The target is a bacterial protein annotated as containing an organic solvent tolerance-like N-terminal domain.

Target sequence: MSITLEERQPRTDMEITSIDFQADEAIITAEGNMGEYGRTYASYHLSYNAERTGGTYTAQGRGFLNADSMASGAAVGVWRREGSMLYMDELVNIHDGSQNLGKIVIDGLKRTMVMDVYVLS

The binder is a 125-residue nanobody, numbered sequentially along its chain.

Starting sequence: QVQLQESGGGLVQAGGSLRLSCAASGRTSSLLTVGWFRQAPGKEREFVAAIALGTGVTKYVDSVKGRFTISRDNSKNTVYLEMNSLKPEDTAVYYCGAAEGLQVYRTGESAYDYWGQGTQVTVSS

Modelled complex:
């Protein structure tokens, strides 16, 4: 059985603003224009597996829609590392009650984040 | 509750222009997305364009790109559809829809919570 998901919006690019490596986790921050979610700032808190090549994470995001309003979301996900590349998959709950599946690729050498966002509800 | 009222339809010759308006009243602060749909006789209602009221991000069906422009005036709770270079195949009843969710890229009518009664656009050749 296969699952086909509707895209929430076109692929978006964001920029990694920091990676904070700690003993038990990594904290990644990113920013960019995230389509209908506005000018978005997000943080990703990655927990390590035993080999430090993958694990789980939580995330929080806020997007400025305009001078008077914001969008917000929270996510849980899994991550894996292949060299300088990070691959992350998440389930996102948005402030309006909608829910998305996010697929994220981070290029650590280029400091970039590419996001594909799909509708769950 | 939210009420939507379309206006600006009419008869126009091919190549002409019309501007449709969708005025919202009632509990409008809950709205996040407004879209335009159209329905020709014997066809299903089809997506035309949508706008996110917060960011102004837009989506168009390919057949109207470059000819139609959706815009908003949030101070008047009104969304516009400027239709230029009209063709006979643009003839339809045009409906505006509104949603309480962020969903500019979802083109199905089931994604919209509120609907107007429609305005007729007729393009003669």
């Amino acid at each position: 059985m296969s699952i086909t998901l509707e895209e929430r919006q076109p692929r978006t690019d964001m920029e990694i603003t920091s990676i904070d490596f700690q003993a038990d986790e990594a904290i990644i921050t990113a920013e960019g224009n995230m389509g209908e979610y506005g000018r978005t700032y997000a943080s990703y808190h990655l927990s390590y597996n035993a080999e430090r090549t993958g694990g789980t994470y939580t995330a929080q995001g806020r997007g400025f829609l305009n001078a008077d309003s914001m969008a917000s979301g929270a996510a849980v996900g899994v991550w894996r590392r292949e060299g300088s590349m990070l691959y992350m998959d998440e389930l996102v709950n948005i402030h309006d009650g909608s829910q998305n599946l996010g697929k994220i690729v981070i290029d650590g050498l280029k400091r970039t984040m590419v996001m594909d966002v799909y509708v769950l509800s | 509750q939210v009420q939507l009222q379309e206006s600006g339809g009419g008869l126009v010759q091919a190549g002409g222009s019309l501007r449709l308006s969708c005025a919202a009243s009632g509990r409008t602060s809950s709205l996040l997305t407004v879209g335009w749909f159209r329905q020709a006789p014997g066809k299903e209602r089809e997506f035309v364009a949508a706008i996110a009221l917060g960011t102004g991000v837009t989506k168009y069906v390919d057949s109207v790109k470059g000819r139609f422009t959706i815009s908003r005036d949030n101070s008047k709770n009104t969304v516009y559809l400027e239709m230029n270079s009209l063709k006979p195949e643009d003839t339809a009843v045009y409906y505006c829809g509104a949603a309480e969710g962020l969903q500019v890229y979802r083109t199905g009518e089931s994604a919209y919570d509120y609907w107007g009664q429609g305005t007729q656009v007729t393009v003669s050749s």

The site spans strands and loops of the target. The nanobody's CDR2 meets Glu36, Leu65 and Asn66, while its CDR3 reaches Glu36, Tyr37, Asp96, Val119 and the stretch from Glu6 to Pro10. All structures and binding changes here are computed, and none is measured in a laboratory.

Each round makes replacements in the binder, starting from the parent, the best design so far.

The binder's Gly54 hydrogen-bonds through its backbone to the target's Asn66. Is the Gly54Asp variant predicted to bind less well than the parent?

Yes, predicted binding is far weaker, and the parent stays. The variant cannot be placed reliably on the target. A charged side chain may fit poorly where the backbone approaches so closely.

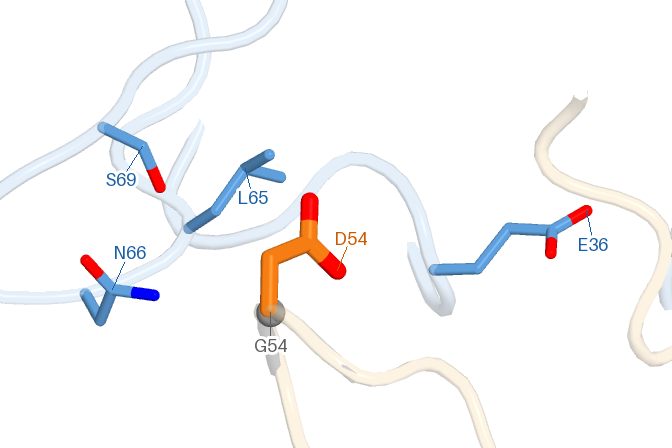
Gly54Asp on the parent's pose near target Glu36, Leu65 and Asn66, with the old side chain gray, the new orange and target residues blue. In every panel, a dashed line is a polar contact in that particular model; the text follows the consensus of the predictions, so the two can differ.

The binder's Gly101 grazes the target's Asp96, while Gln103 and Val104 make backbone hydrogen bonds to its Glu36. How do Gly101His, Gln103Tyr and Val104Lys together alter the interaction?

The modelled interaction is greatly diminished, and all three are dropped. No dependable arrangement emerges. The backbone pairing with Glu36 may be disturbed, but no single replacement can be blamed.

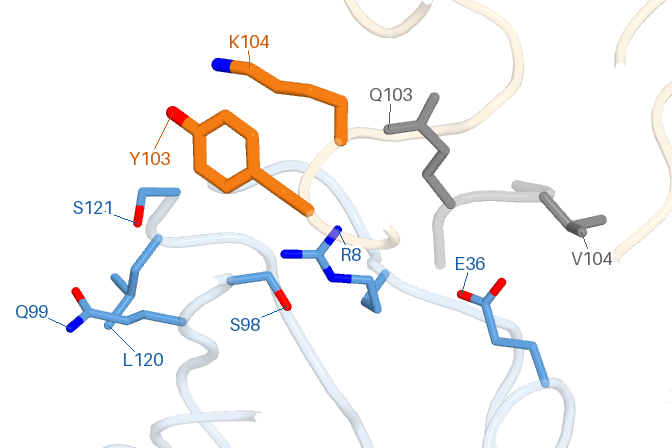
Gln103Tyr and Val104Lys on the parent's pose near target Arg8, Glu36 and Ser98.

The binder's Leu32 and Gly101 only brush the target's Asp96, and Val57 rests against its Glu36. Should I expect Leu32Lys, Val57Ile and Gly101Arg to leave binding intact, or change it?

Expect a change for the better, and all three enter the parent. Arg101 lies against the target's Asp96 and Ser98 and hydrogen-bonds to the backbone of Gly97. Ile57 meets Gly35, Lys32 skims His95, and the binder's Val104 now leans on Glu36. Longer reach and positive charge plausibly suit this acidic site, though the credit cannot be divided.

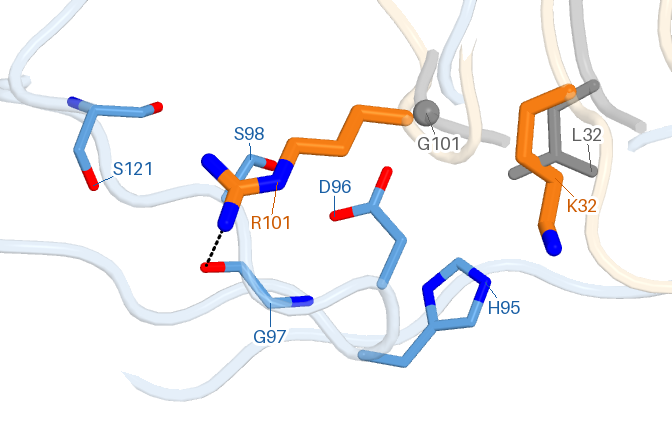
Gly101Arg and Leu32Lys near target His95, Asp96, Gly97 and Ser98.

The binder's Gly54 bonds to the target's Asn66, and Leu102 touches Glu36 and Tyr37 with a backbone bond to Asp96. Arg106 contacts Val119 and forms a salt bridge with Glu6, close to the like-charged Arg8. Do Gly54Ser, Leu102Tyr and Arg106Met damage predicted binding?

They don't; predicted binding is about level, so the parent stays. Ser54 keeps its bond and touches the target's Leu65. Tyr102 adds Leu65, Ala71, Ile94 and His95, hydrogen-bonding to the last. Met106 lies against Glu6, Arg8 and Val119, losing both the salt bridge and the repulsion. Gains and losses may cancel.

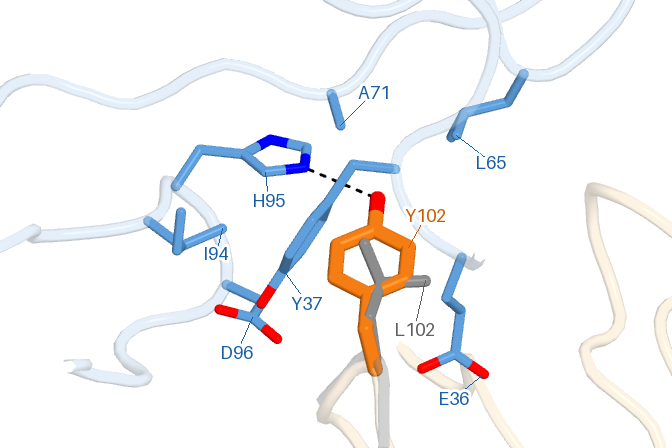
Leu102Tyr among target Tyr37, Leu65, Ala71, Ile94 and His95.

The binder's Thr55 sits against the target's Glu36 and Leu65. Would Thr55Gly make it bind any differently?

Yes, more weakly in the prediction, so threonine stays. Gly55 hardly reaches Leu65, and the binder also loses the contact of Ile57 with Gly35 and the packing of Val104 against Glu36. The threonine side chain probably helps seat both loops.

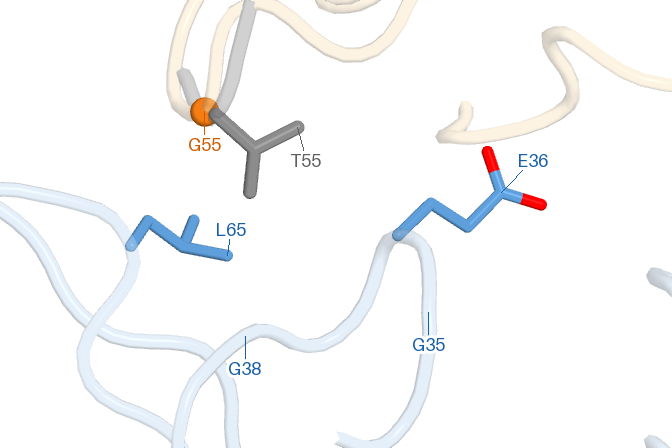
Thr55Gly near target Gly35, Glu36 and Leu65.

The binder's Ala52 has no steady contact, Leu102 meets the target's Glu36, Tyr37 and Asp96, and Val104 holds Glu36. Is poorer binding expected with Ala52Lys, Leu102Asn and Val104Tyr?

Yes, much poorer binding is expected, and the set is discarded. The complex is too uncertain to show contacts. Polar asparagine may be a poor substitute for leucine beside Tyr37, but the replacements are not separated here.

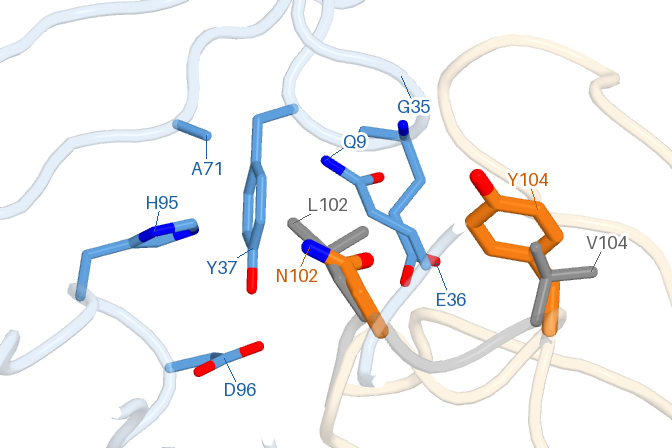
Leu102Asn and Val104Tyr on the parent's pose near target Glu36, Tyr37 and Asp96.

The binder's Leu102 still touches the target's Glu36 and Tyr37 and bonds to Asp96. How does Leu102Phe alter the interaction?

The predicted interaction is enhanced, and Phe102 joins the parent. It keeps those contacts, reaches the target's Leu65, Ala71, Ile94 and His95, and adds a backbone bond to Arg8, although the binder's Arg101 loses its bond to Gly97. The ring probably fills a largely hydrophobic pocket better than leucine does. Tyrosine reaches the same residues, but its companion replacements obscure its own effect.

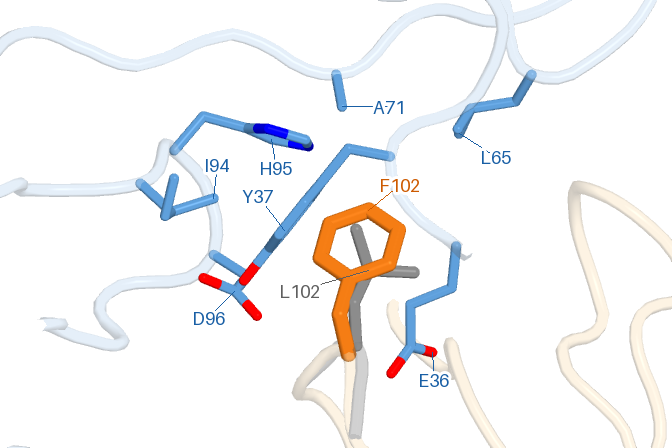
Leu102Phe among target Tyr37, Leu65, Ala71, Ile94 and His95.

The binder's Val104 lies against the target's Glu36 and bonds to it through the backbone. Should I expect Val104Ala to change binding?

Expect it to stay essentially intact, and the parent is kept. Alanine preserves both contacts, and the binder's Gln103 gains a hydrogen bond to the target's Arg8. Valine's branches appear dispensable.

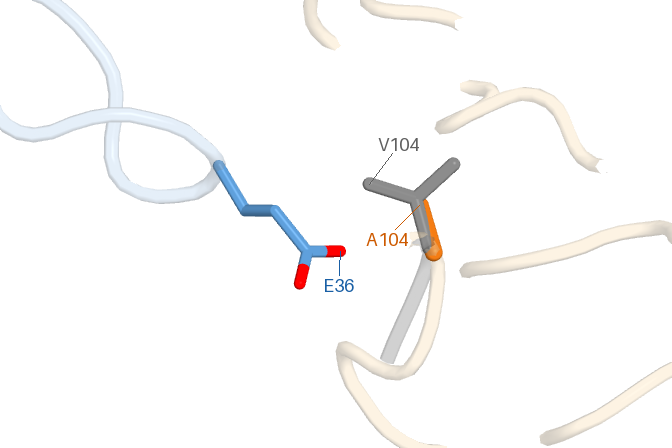
Val104Ala beside target Glu36.

With the same valine against the target's Glu36, does Val104Asp damage predicted binding?

It does; predicted binding suffers badly, and the replacement is rejected. No trustworthy complex results. Repulsion between the new carboxylate and Glu36 is the likely cause.

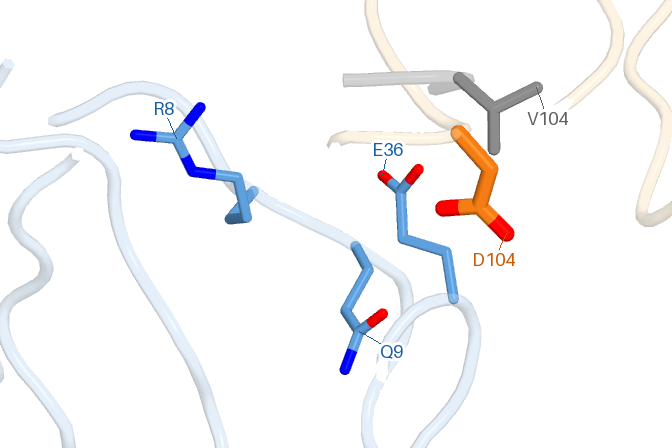
Val104Asp on the parent's pose near target Arg8, Gln9 and Glu36.

The binder's Glu100 grazes the target's Asp96, Phe102 fills the pocket by Tyr37, and Val104 holds Glu36. Would Glu100His, Phe102Asn and Val104His make it bind any differently?

Yes, far more weakly by prediction, and the parent stands. The binder's placement becomes uncertain. Losing the ring from the pocket is a plausible cause, though asparagine is again accompanied by other changes.

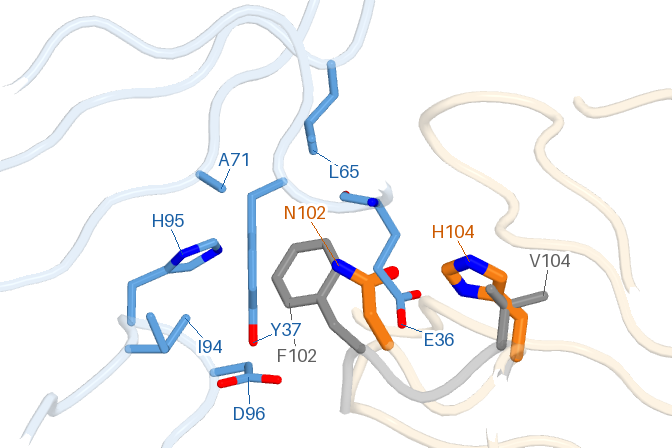
Phe102Asn and Val104His on the parent's pose near target Glu36, Tyr37 and Ile94.

The binder's Thr33 makes only glancing contact with the target's Glu36. Is the Thr33Ile variant predicted to bind less well than the parent?

No, comparable binding is predicted, and threonine is retained. Ile33 is equally peripheral, which may explain the indifference. The binder's Ala52 now touches Glu36 and Gln103 bonds to Arg8, without evident benefit.

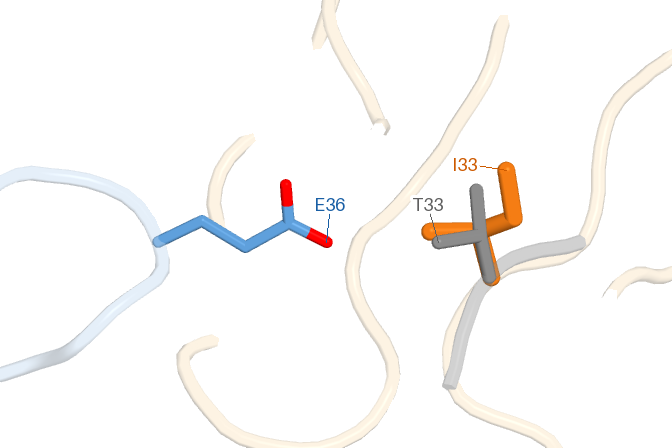
Thr33Ile near target Glu36.

The binder's Tyr105 rests on the target's Gln9 and Pro10. How does Tyr105Ser alter the interaction?

The computed interaction is diminished, so tyrosine stays. Serine only skims the target's Arg8, Gln9 and Pro10. Aromatic rings stack well against proline, and serine is probably too small to cover this loop.

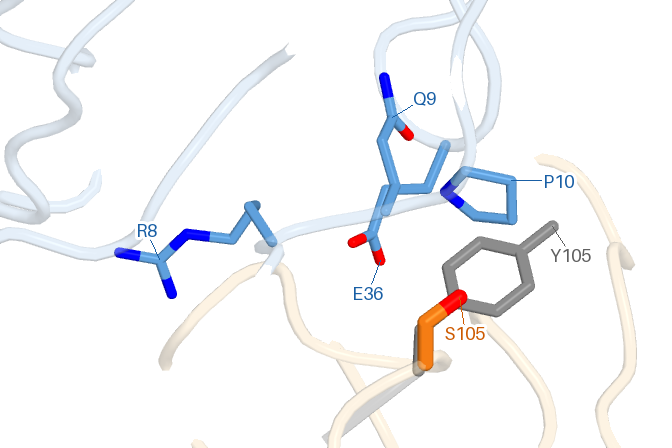
Tyr105Ser near target Arg8, Gln9 and Pro10.

The binder's Thr55 touches the target's Glu36 and Leu65, Glu100 brushes Asp96, and Phe102 occupies the pocket. Should I expect Thr55Tyr, Glu100Arg and Phe102Ile to leave binding intact?

No, expect a large change for the worse, and none is kept. No credible binding geometry is found. Tyrosine may crowd position 55, or isoleucine may fit the pocket badly, but their effects cannot be told apart from the charge reversal at 100.

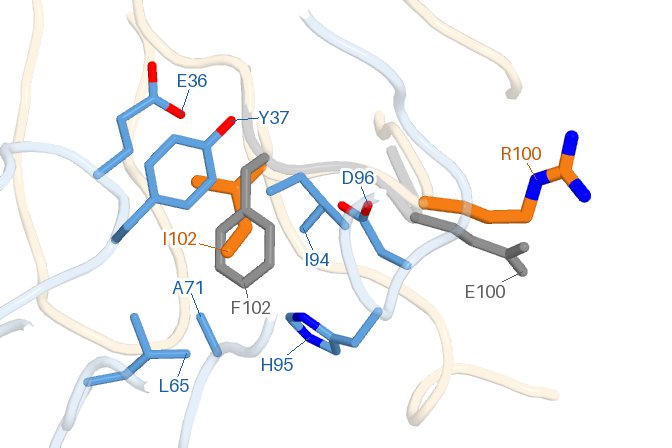
Phe102Ile and Glu100Arg on the parent's pose near target Tyr37, Ile94 and Asp96.

The binder's Val104 still lies against the target's Glu36 and bonds to it. Does Val104Tyr on its own damage predicted binding?

It doesn't; predicted binding improves, and Tyr104 enters the parent. It keeps both contacts, while the binder's Ile57 gains Glu36, Gln103 bonds to Arg8, and Tyr105 reaches Glu7. The ring may help settle its neighbors, though its own contacts don't explain the gain. The earlier collapse involving this tyrosine therefore probably owes more to Ala52Lys or Leu102Asn, although the parent differs.

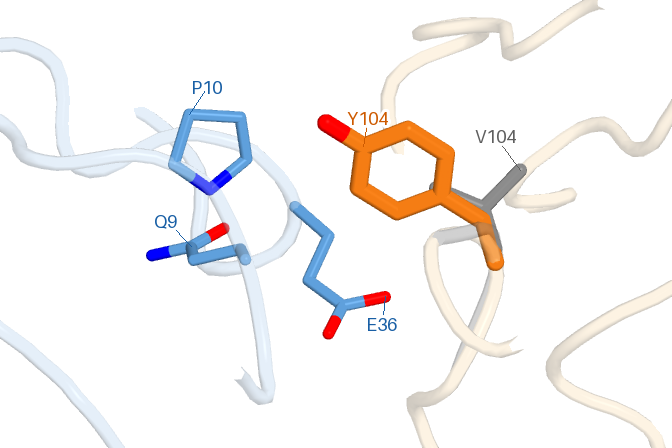
Val104Tyr near target Gln9, Pro10 and Glu36.

The binder's Gly54 retains its backbone bond to the target's Asn66. Would Gly54Leu make it bind any differently?

Yes, far more weakly in the model, so glycine stays. The variant has no well-defined position on the target. Since aspartate also fares badly and serine is tolerated within a set, space here seems limited to very small residues.

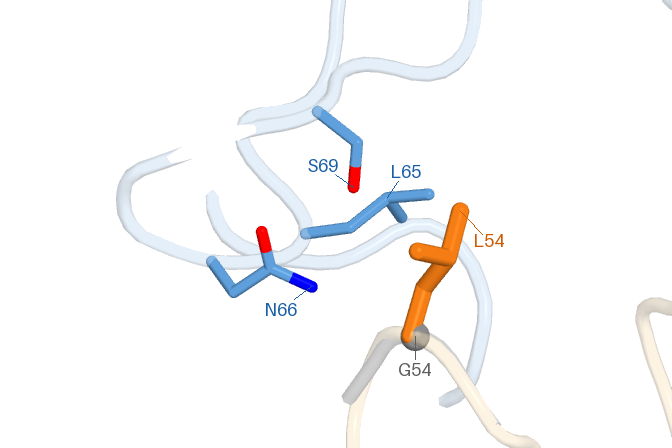
Gly54Leu on the parent's pose near target Leu65, Asn66 and Ser69.

The best design carries Leu32Lys, Val57Ile, Gly101Arg, Leu102Phe and Val104Tyr. It is predicted to bind far better than the start, with a confidently modelled interface.

Final sequence: QVQLQESGGGLVQAGGSLRLSCAASGRTSSLKTVGWFRQAPGKEREFVAAIALGTGITKYVDSVKGRFTISRDNSKNTVYLEMNSLKPEDTAVYYCGAAERFQYYRTGESAYDYWGQGTQVTVSS

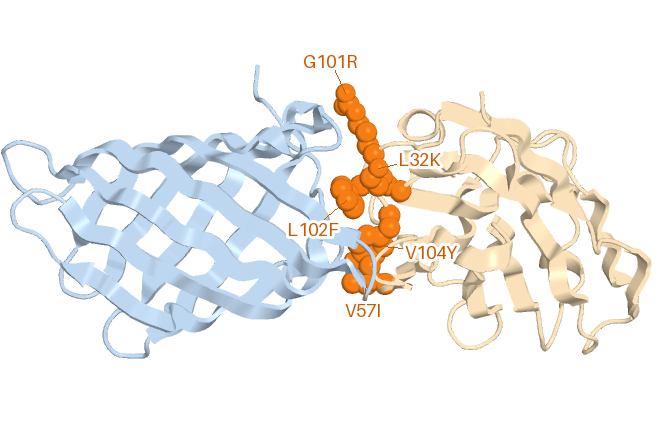
The final complex, with the target pale blue, the binder pale orange and side chains that differ from the start as orange spheres.

What does this target want from a binder?

The predictions favor a CDR3 with phenylalanine at 102, in the pocket lined by the target's Tyr37, Leu65, Ala71, Ile94 and His95. Binder positions 103 and 104 hold the target's Glu36 through their backbones, with tyrosine preferred at 104, and a large ring at 105 covers Gln9 and Pro10. Arg101 beside the target's Asp96 is favored only as part of a set with Lys32 and Ile57, and Arg106 pairs with Glu6 without being shown to be essential. In CDR2, the predictions favor a tiny residue at 54 and threonine at 55.

They disfavor aspartate or leucine at 54, an acid at 104, and stripping back the side chains at 55 or 105. Asparagine and isoleucine at 102 are also suspect, though they appear only alongside other replacements.